A tryptophan, with its broad double ring, is the landmark of this site on an Acidovorax antitoxin Xre/MbcA/ParS toxin-binding domain-containing protein. The binder is a nanobody. All structures and binding outcomes here are computer predictions, not measurements.

Target: MNRHSESPENVPTPSHANADTKLDTAVTERTLLQRDLFLRAAEVFGSEGPMWMAKPHDLLNGKSPKEHATNEAGCSKVRQILNSIEYGGVV

Starting nanobody: QVQLVESGGGLVQPGGSLRLSCVASGFTLSAGATNWFRQAPGKEREFVAGVGGARGRTYYADSVKGRFTVSRDDAKNTVYLQMNSLKPEDTGVYYCKRIEVYSGIELWGQGTQVTVSS

Here is the predicted structure of the unmutated complex.
């Protein structure tokens, strides 16, 4: 007989058990969306990639790439910018 | 404050070689792509070759592949275009171009003339 005193789900796993699971899932989803962009920024800028992702950009109306890339459309825009920087707009 | 300056152009016979330089000041080239373009009289400016990214990835137009080599010297903040086996159709003004990495503004040099006499 399985019992979940802390979980909204009826599944007996050690990691499923509390209201913080919703917040952790949202943070994890945003982190996964941005992971590819941080890898691309590292390809373009090396060790300066995290700084480029964190600084405000005029092309993003003063948001950083990290702040802008909260959904698929934002990530697509940031990826387009990285490609333009790496290839100078020729691809 | 920021600028790109090309040099090394000149008059050369077919089959000859030239080395162009693009010197950057006010920013560090290794953070993004630097591309060479050329424009012949009466024609649109066309891509020639480029080097980009921290690892220095290179890429070339088909018309120059095997004859031209682009390289970057980070210590001198300079990109080079080595042009070998030059042909009359390589004649034109050669520009280096960079996109400013926070604003997206295109930076162009003033150009350097390459003339391959037939």
């Amino acid at each position: 007989m399985n019992r979940h005193s802390e979980s909204p789900e009826n599944v007996p796993t050690p990691s499923h058990a509390n209201a913080d699971t919703k917040l952790d899932t949202a943070v994890t989803e945003r982190t996964l969306l941005q992971r590819d962009l941080f890898l691309r920024a590292a390809e373009v800028f090396g060790s300066e990639g995290p700084m480029w992702m964190a600084k405000p950009h005029d092309l993003l109306n003063g948001k950083s790439p990290k702040e802008h890339a909260t959904n698929e459309a934002g990530c697509s825009k940031v990826r387009q910018i990285l490609n333009s920087i790496e290839y100078g707009g020729v691809v | 404050q920021v600028q790109l300056v090309e040099s090394g152009g000149g008059l050369v016979q077919p089959g000859g070689s030239l080395r162009l330089s693009c010197v950057a000041s006010g920013f560090t080239l290794s953070a993004g792509a630097t591309n060479w373009f050329r424009q012949a009289p009466g024609k649109e400016r066309e891509f020639v070759a480029g080097v980009g990214g921290a690892r220095g990835r290179t890429y070339y137009a088909d018309s120059v592949k095997g004859r031209f080599t682009v390289s970057r010297d980070d210590a001198k903040n300079t990109v080079y275009l080595q042009m070998n086996s030059l042909k009359p159709e390589d004649t034109g003004v050669y520009y280096c171009k960079r996109i400013e990495v926070y604003s997206g503004i295109e930076l162009w040099g003033q150009g350097t003339q390459v003339t391959v006499s037939s």

Numbering is sequential along each chain. Mutations are always in the binder, and the residues they touch are the target's.

Problem: S30, in the binder's CDR1 loop, grazes target V44. Is the S30->D mutant a stronger binder?

Solution: Yes, it is predicted stronger and becomes the working design. D30 holds no steady contact, so the benefit may be indirect: binder A31 now meets V44, and binder R57 forms a salt bridge with E86.

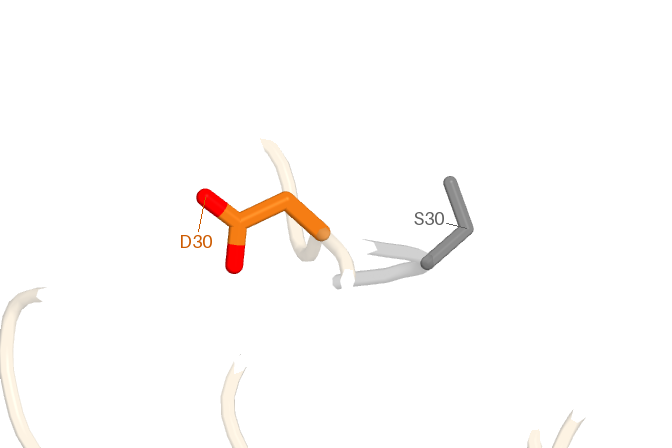
S30->D, old side chain gray and new orange, with no target residue (blue in other close-ups) near enough to draw. The close-ups each come from a single predicted structure, whose polar contacts are dashed; some don't hold up in repeat predictions, and the text doesn't count them.

Problem: Y102 in CDR3 lies against target W52, K55 and H57 and pairs backbones with D58. Would you keep Y102->M or drop it?

Solution: Drop it; predicted binding suffers. Methionine retains K55 and D58 and gains a backbone hydrogen bond with H57, but the lost packing against W52 and H57 may cost more here.

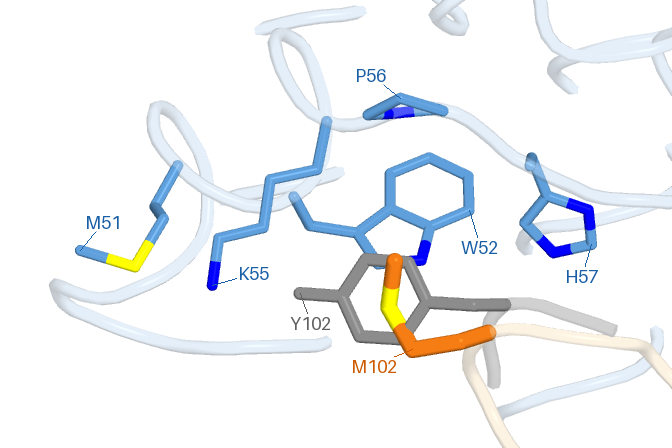
Y102->M beside target W52, K55 and H57.

Problem: V101 in CDR3 nestles among target F45, W52 and I85, with a backbone hydrogen bond to W52. Will V101->P let the binder engage more strongly?

Solution: No, less strongly in the model. Proline keeps F45 and the bond but stops packing against W52 and I85. Packing by binder A31, A54 and R57 also disappears, probably adding to the cost.

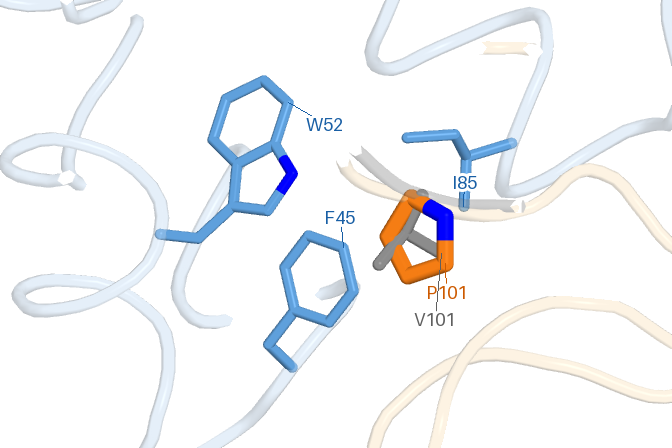
V101->P among target F45, W52 and I85.

Problem: Y102 covers target W52, K55 and H57, while G104 brushes L59. Is the mutant with Y102->T and G104->E a stronger binder?

Solution: No, it is predicted far weaker, with no reliable placement on the target. Losing the ring or putting charge beside leucine could be responsible.

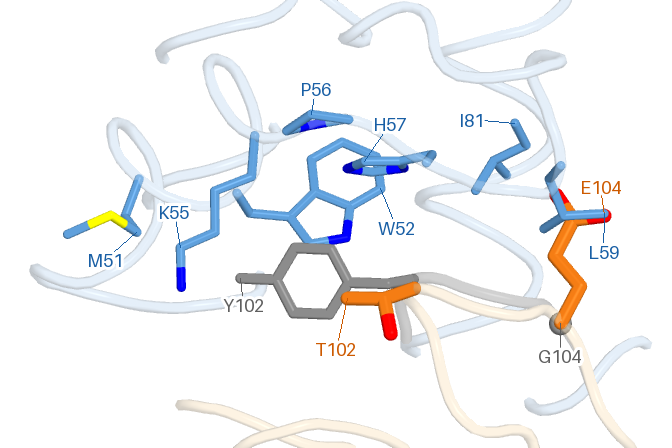
Y102->T and G104->E, laid onto the earlier pose, near target W52, H57 and L59.

Problem: V101 touches target F45, W52 and I85, I99 grazes S84, and D30 and I105 lack steady partners. Would you keep D30->S, I99->L, V101->P and I105->P together?

Solution: Drop them; computed binding suffers greatly, and no convincing complex forms. Two prolines may overconstrain CDR3, though no single mutation can be blamed.

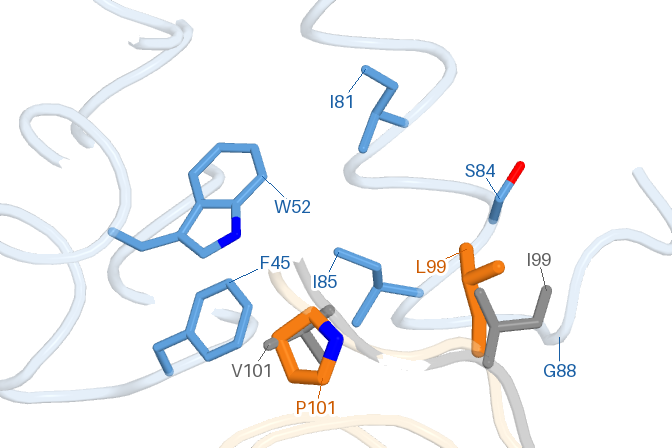
V101->P and I99->L near target F45, W52, S84 and I85.

Problem: Y102 rests its ring on target W52, K55 and H57. Will Y102->E strengthen engagement?

Solution: No, predicted engagement is far weaker and the pose uncertain. Despite the nearby lysine, this patch seems to prefer a hydrophobic side chain to a carboxylate.

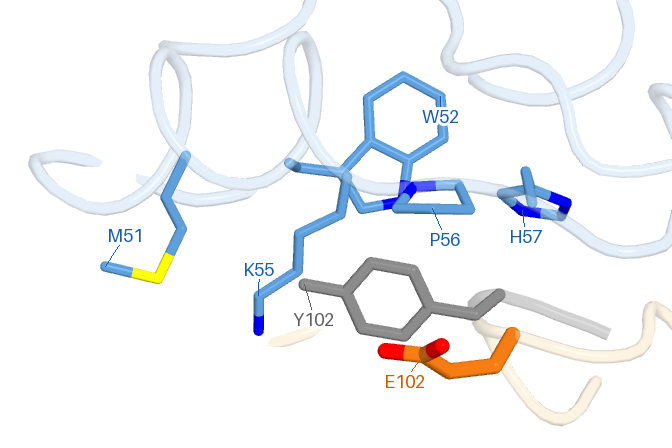
Y102->E beside target W52, K55 and H57.

Problem: R57 in CDR2 bonds to target E86 and Y87, while V101 contacts F45, W52 and I85. Do R57->K and V101->D make a stronger binder?

Solution: No, a far weaker one is predicted, without a dependable pose. Burying aspartate among hydrophobic residues is a likely cost, although lysine may also miss arginine's bonds.

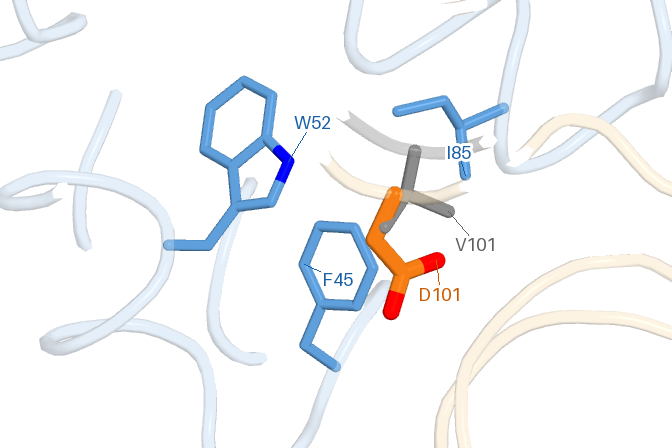
V101->D among target F45, W52 and I85.

Problem: A31 touches target V44 and F45, A33 meets I85 and Y87, Y59 reaches E86, Y87 and V90, and S103 meets D58. Would you keep A31->T, A33->G, Y59->H and S103->T?

Solution: Keep them; predicted binding improves, making this the working design. T31 retains F45, G33 its backbone bond with I85, and H59 retains Y87, while T103 only skims the target. Binder G32 and N35 gain hydrogen bonds to the V44 and E86 backbones. CDR1 may be seated more closely, but the credit cannot be divided.

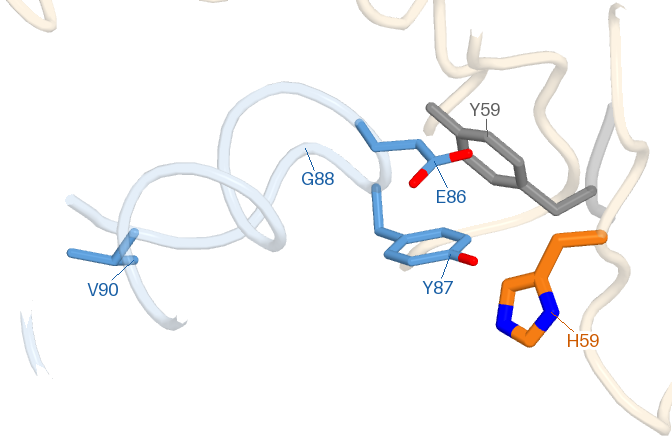
Y59->H near target E86, Y87 and V90.

Problem: In CDR2, A54 pairs backbones with target E43 and V44, while G52, G53 and R55 skim the surface formed by E43, V44 and E86. Will G52->R, G53->A, A54->K and R55->P tighten engagement?

Solution: No, modelled binding falls sharply, leaving no trustworthy pose. Added bulk and a proline may distort a loop that binds through its backbone.

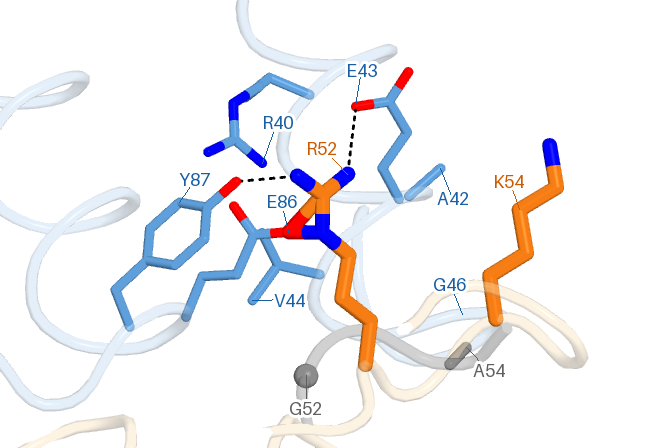
G52->R and A54->K near target E43, V44 and E86.

Problem: I99 in CDR3 sits against target S84, I85 and G88. Is the I99->L mutant a stronger binder?

Solution: No, it is predicted weaker. Leucine holds S84 and I85, but both it and binder K97 lose packing against G88. As the two side chains are equal in size, their branching probably matters.

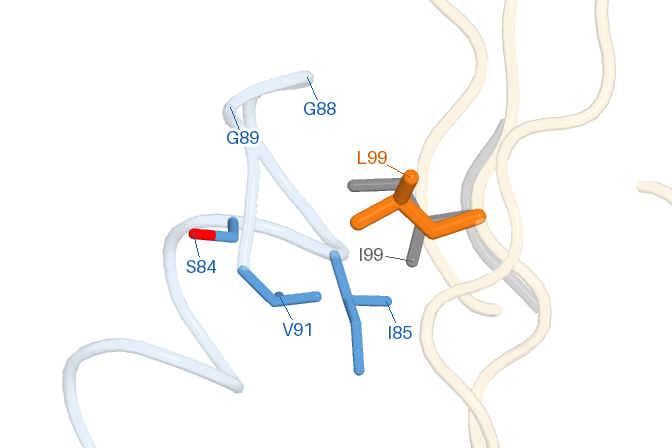
I99->L beside target S84, I85 and G88.

Problem: V101 still contacts target F45, W52 and I85. Would you keep V101->P in the present working design?

Solution: Keep it; computed binding improves, and it carries forward. Proline again retains F45 and the W52 bond, but now binder A54 gains F45 and binder R55 pairs backbones with E43. These gains apparently outweigh losing the binder's T31 packing and R57 salt bridge. A mutation's value can depend on its surroundings.

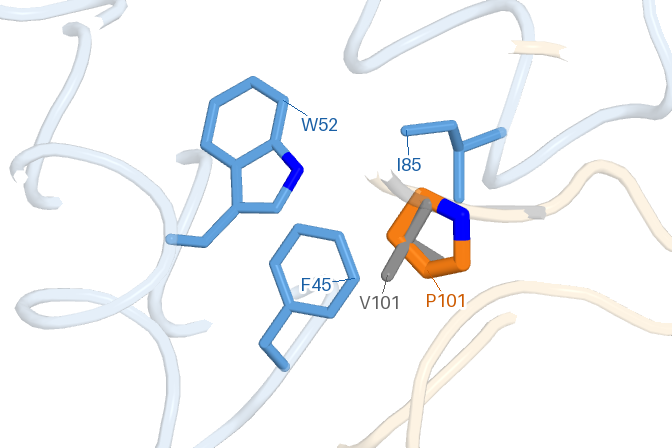
V101->P beside target F45, W52 and I85.

Problem: G33 bonds to target I85, A54 meets E43, V44 and F45, I99 covers S84, I85 and G88, and P101 meets F45 and W52. Will G33->Y, A54->I, I99->L and P101->L strengthen engagement?

Solution: No, it is expected to be far weaker, with no clear docking. Larger side chains probably crowd places where the backbones approach closely.

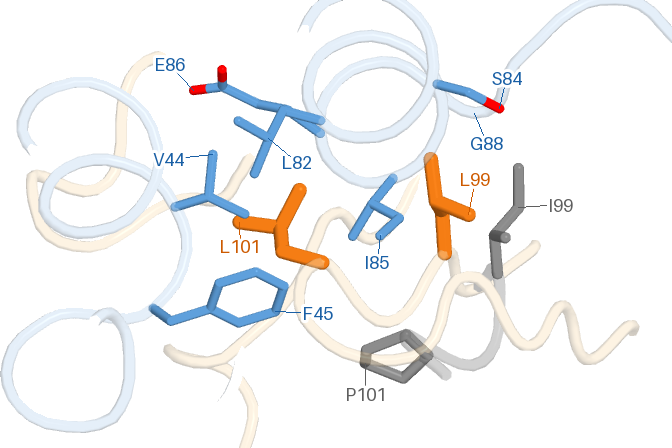
P101->L and I99->L, laid onto the earlier pose, near target F45, S84 and I85.

Problem: Y102 leans on target W52, K55 and H57 and bonds to D58. Is the Y102->L mutant a stronger binder?

Solution: No, it is predicted to bind about as well, so tyrosine stays. Leucine makes the contacts methionine made, so these do not explain the different outcomes. Its shape or the intervening mutations may matter.

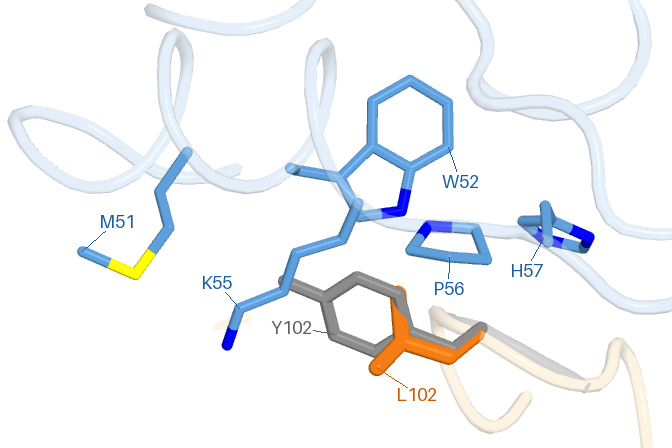
Y102->L beside target W52, K55 and H57.

Problem: R55 touches target E43, H59 touches Y87, I99 spans S84, I85 and G88, and Y102 covers the W52 patch. Would you keep R55->K, H59->Y, I99->Y and Y102->L?

Solution: Drop them; predicted binding suffers badly, and the placement is unresolved. Y102->L alone is tolerated, and a bulky ring at position 99 is one plausible culprit.

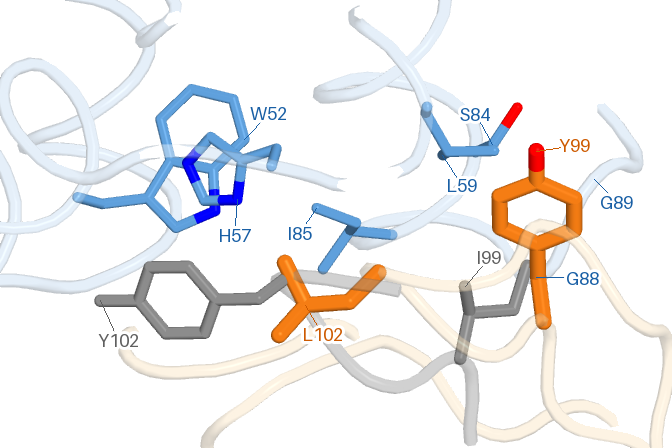
Y102->L and I99->Y near target W52, H57, I85 and G88.

Problem: G53 in CDR2 lightly brushes target E43, V44 and E86. Will G53->K let the binder engage more strongly?

Solution: No, about as strongly in the model, so glycine stays. Lysine lies along V44, F45 and G46, and binder R57 regains bonds to E86 and Y87, but binder A54 loses its backbone bonds and packing. Gains and losses seem to cancel.

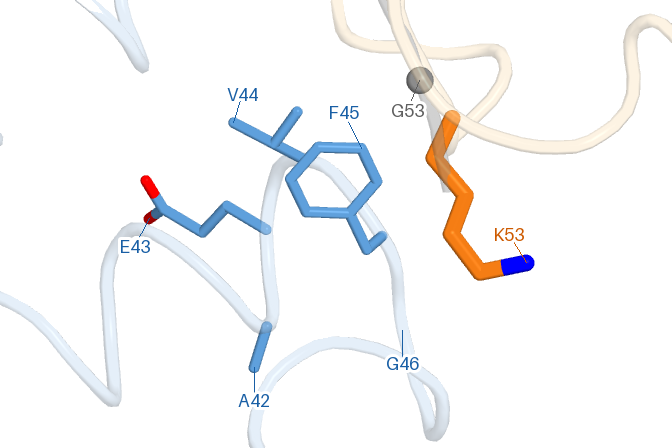
G53->K beside target V44, F45 and G46.

Problem: R55 rests against target E43 and pairs with its backbone, while I105 has no steady partner. Do R55->S and I105->A make a stronger binder?

Solution: Yes, it is predicted stronger and becomes the working design. S55 keeps E43 and hydrogen-bonds to E86, as binder G33 and G53 now do too. Small serine may make room for this network, though A105, still without a partner, could contribute.

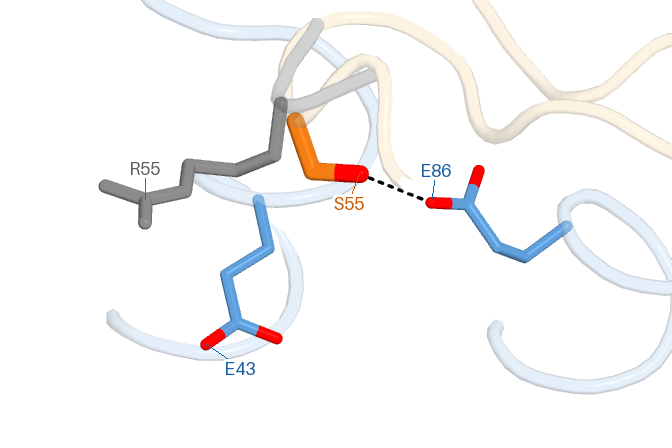
R55->S with target E43 and E86.

Problem: H59 in CDR2 rests against target Y87. Would you keep H59->L or drop it?

Solution: Drop it; modelled binding suffers. Leucine still meets Y87, but binder G33, G53 and S55 lose their bonds to E86. A restored salt bridge from binder R57, among other gains, apparently cannot compensate.

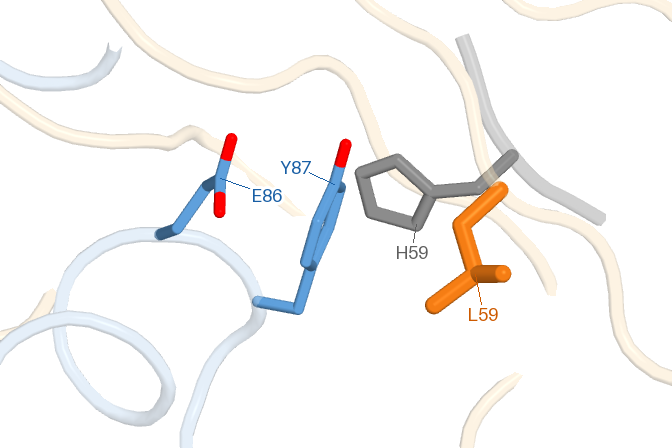
H59->L beside target E86 and Y87.

Problem: G32 in CDR1 pairs backbones with target V44. Will G32->P strengthen engagement?

Solution: No, predicted engagement is far weaker. Proline touches F45 and I85 but has no amide hydrogen to donate. The V44 bond disappears, as does the bond from binder G33 to I85, suggesting that backbone pairing outweighs extra packing here.

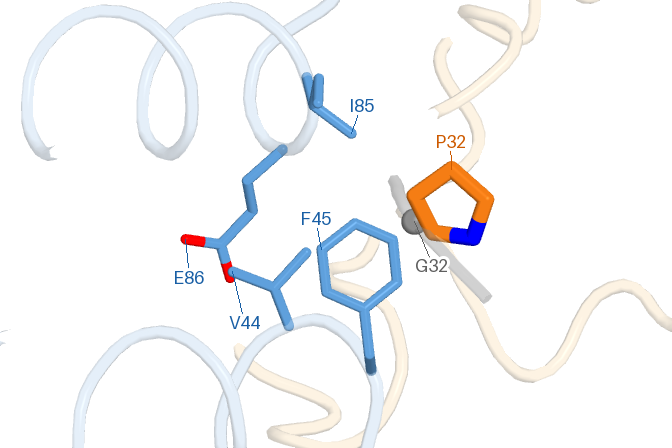
G32->P near target V44, F45 and I85.

Problem: G33 bonds to target I85 and E86, G52 grazes E86, I99 covers S84, I85 and G88, and Y102 meets W52, K55 and D58. Do G33->S, G52->A, I99->D and Y102->N make a stronger binder?

Solution: No, a far weaker one is computed, with no credible pose. Short polar side chains at 99 and 102 probably strip CDR3 of hydrophobic contact.

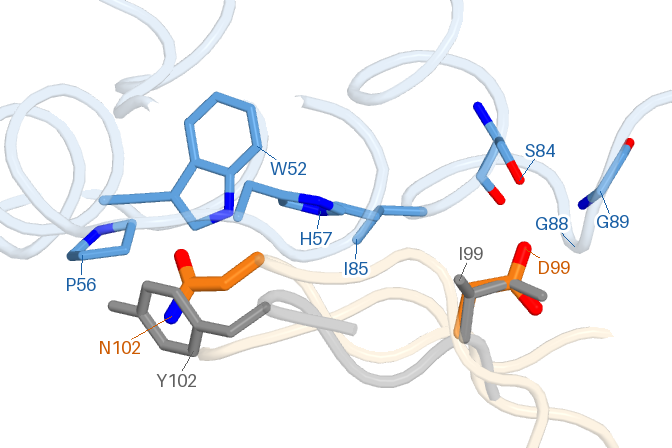
Y102->N and I99->D, laid onto the earlier pose, near target W52, S84 and I85.

The best design carries S30->D, A31->T, A33->G, R55->S, Y59->H, V101->P, S103->T and I105->A, and is predicted to bind far better than the start, with a confidently modelled interface.

Final nanobody: QVQLVESGGGLVQPGGSLRLSCVASGFTLDTGGTNWFRQAPGKEREFVAGVGGASGRTHYADSVKGRFTVSRDDAKNTVYLQMNSLKPEDTGVYYCKRIEPYTGAELWGQGTQVTVSS

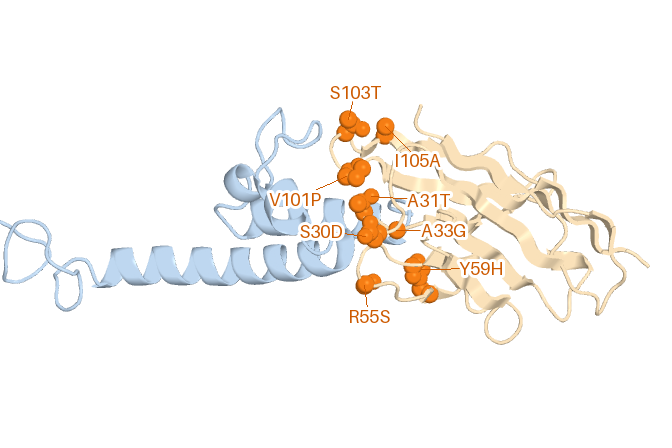
The final complex, target pale blue and binder pale orange, with changed side chains as orange spheres.

The predictions favor a binder whose CDR1 and CDR2 lie close enough to pair backbones with target E43, V44 and I85, using small residues such as G32, G33, A54 and S55. They also favor hydrogen bonds around target E86, and histidine over leucine at binder position 59, against Y87.

In CDR3 they favor hydrophobic fit: isoleucine at 99 against target S84, I85 and G88, tyrosine or leucine at 102 beside K55, and proline at 101 against F45, provided the surrounding loops suit it. They disfavor proline at 32 and glutamate at 102. Less certainly, since those mutations come in groups, they warn against acidic residues at 99 or 101 and bulky ones at 33, 52, 54 or 99.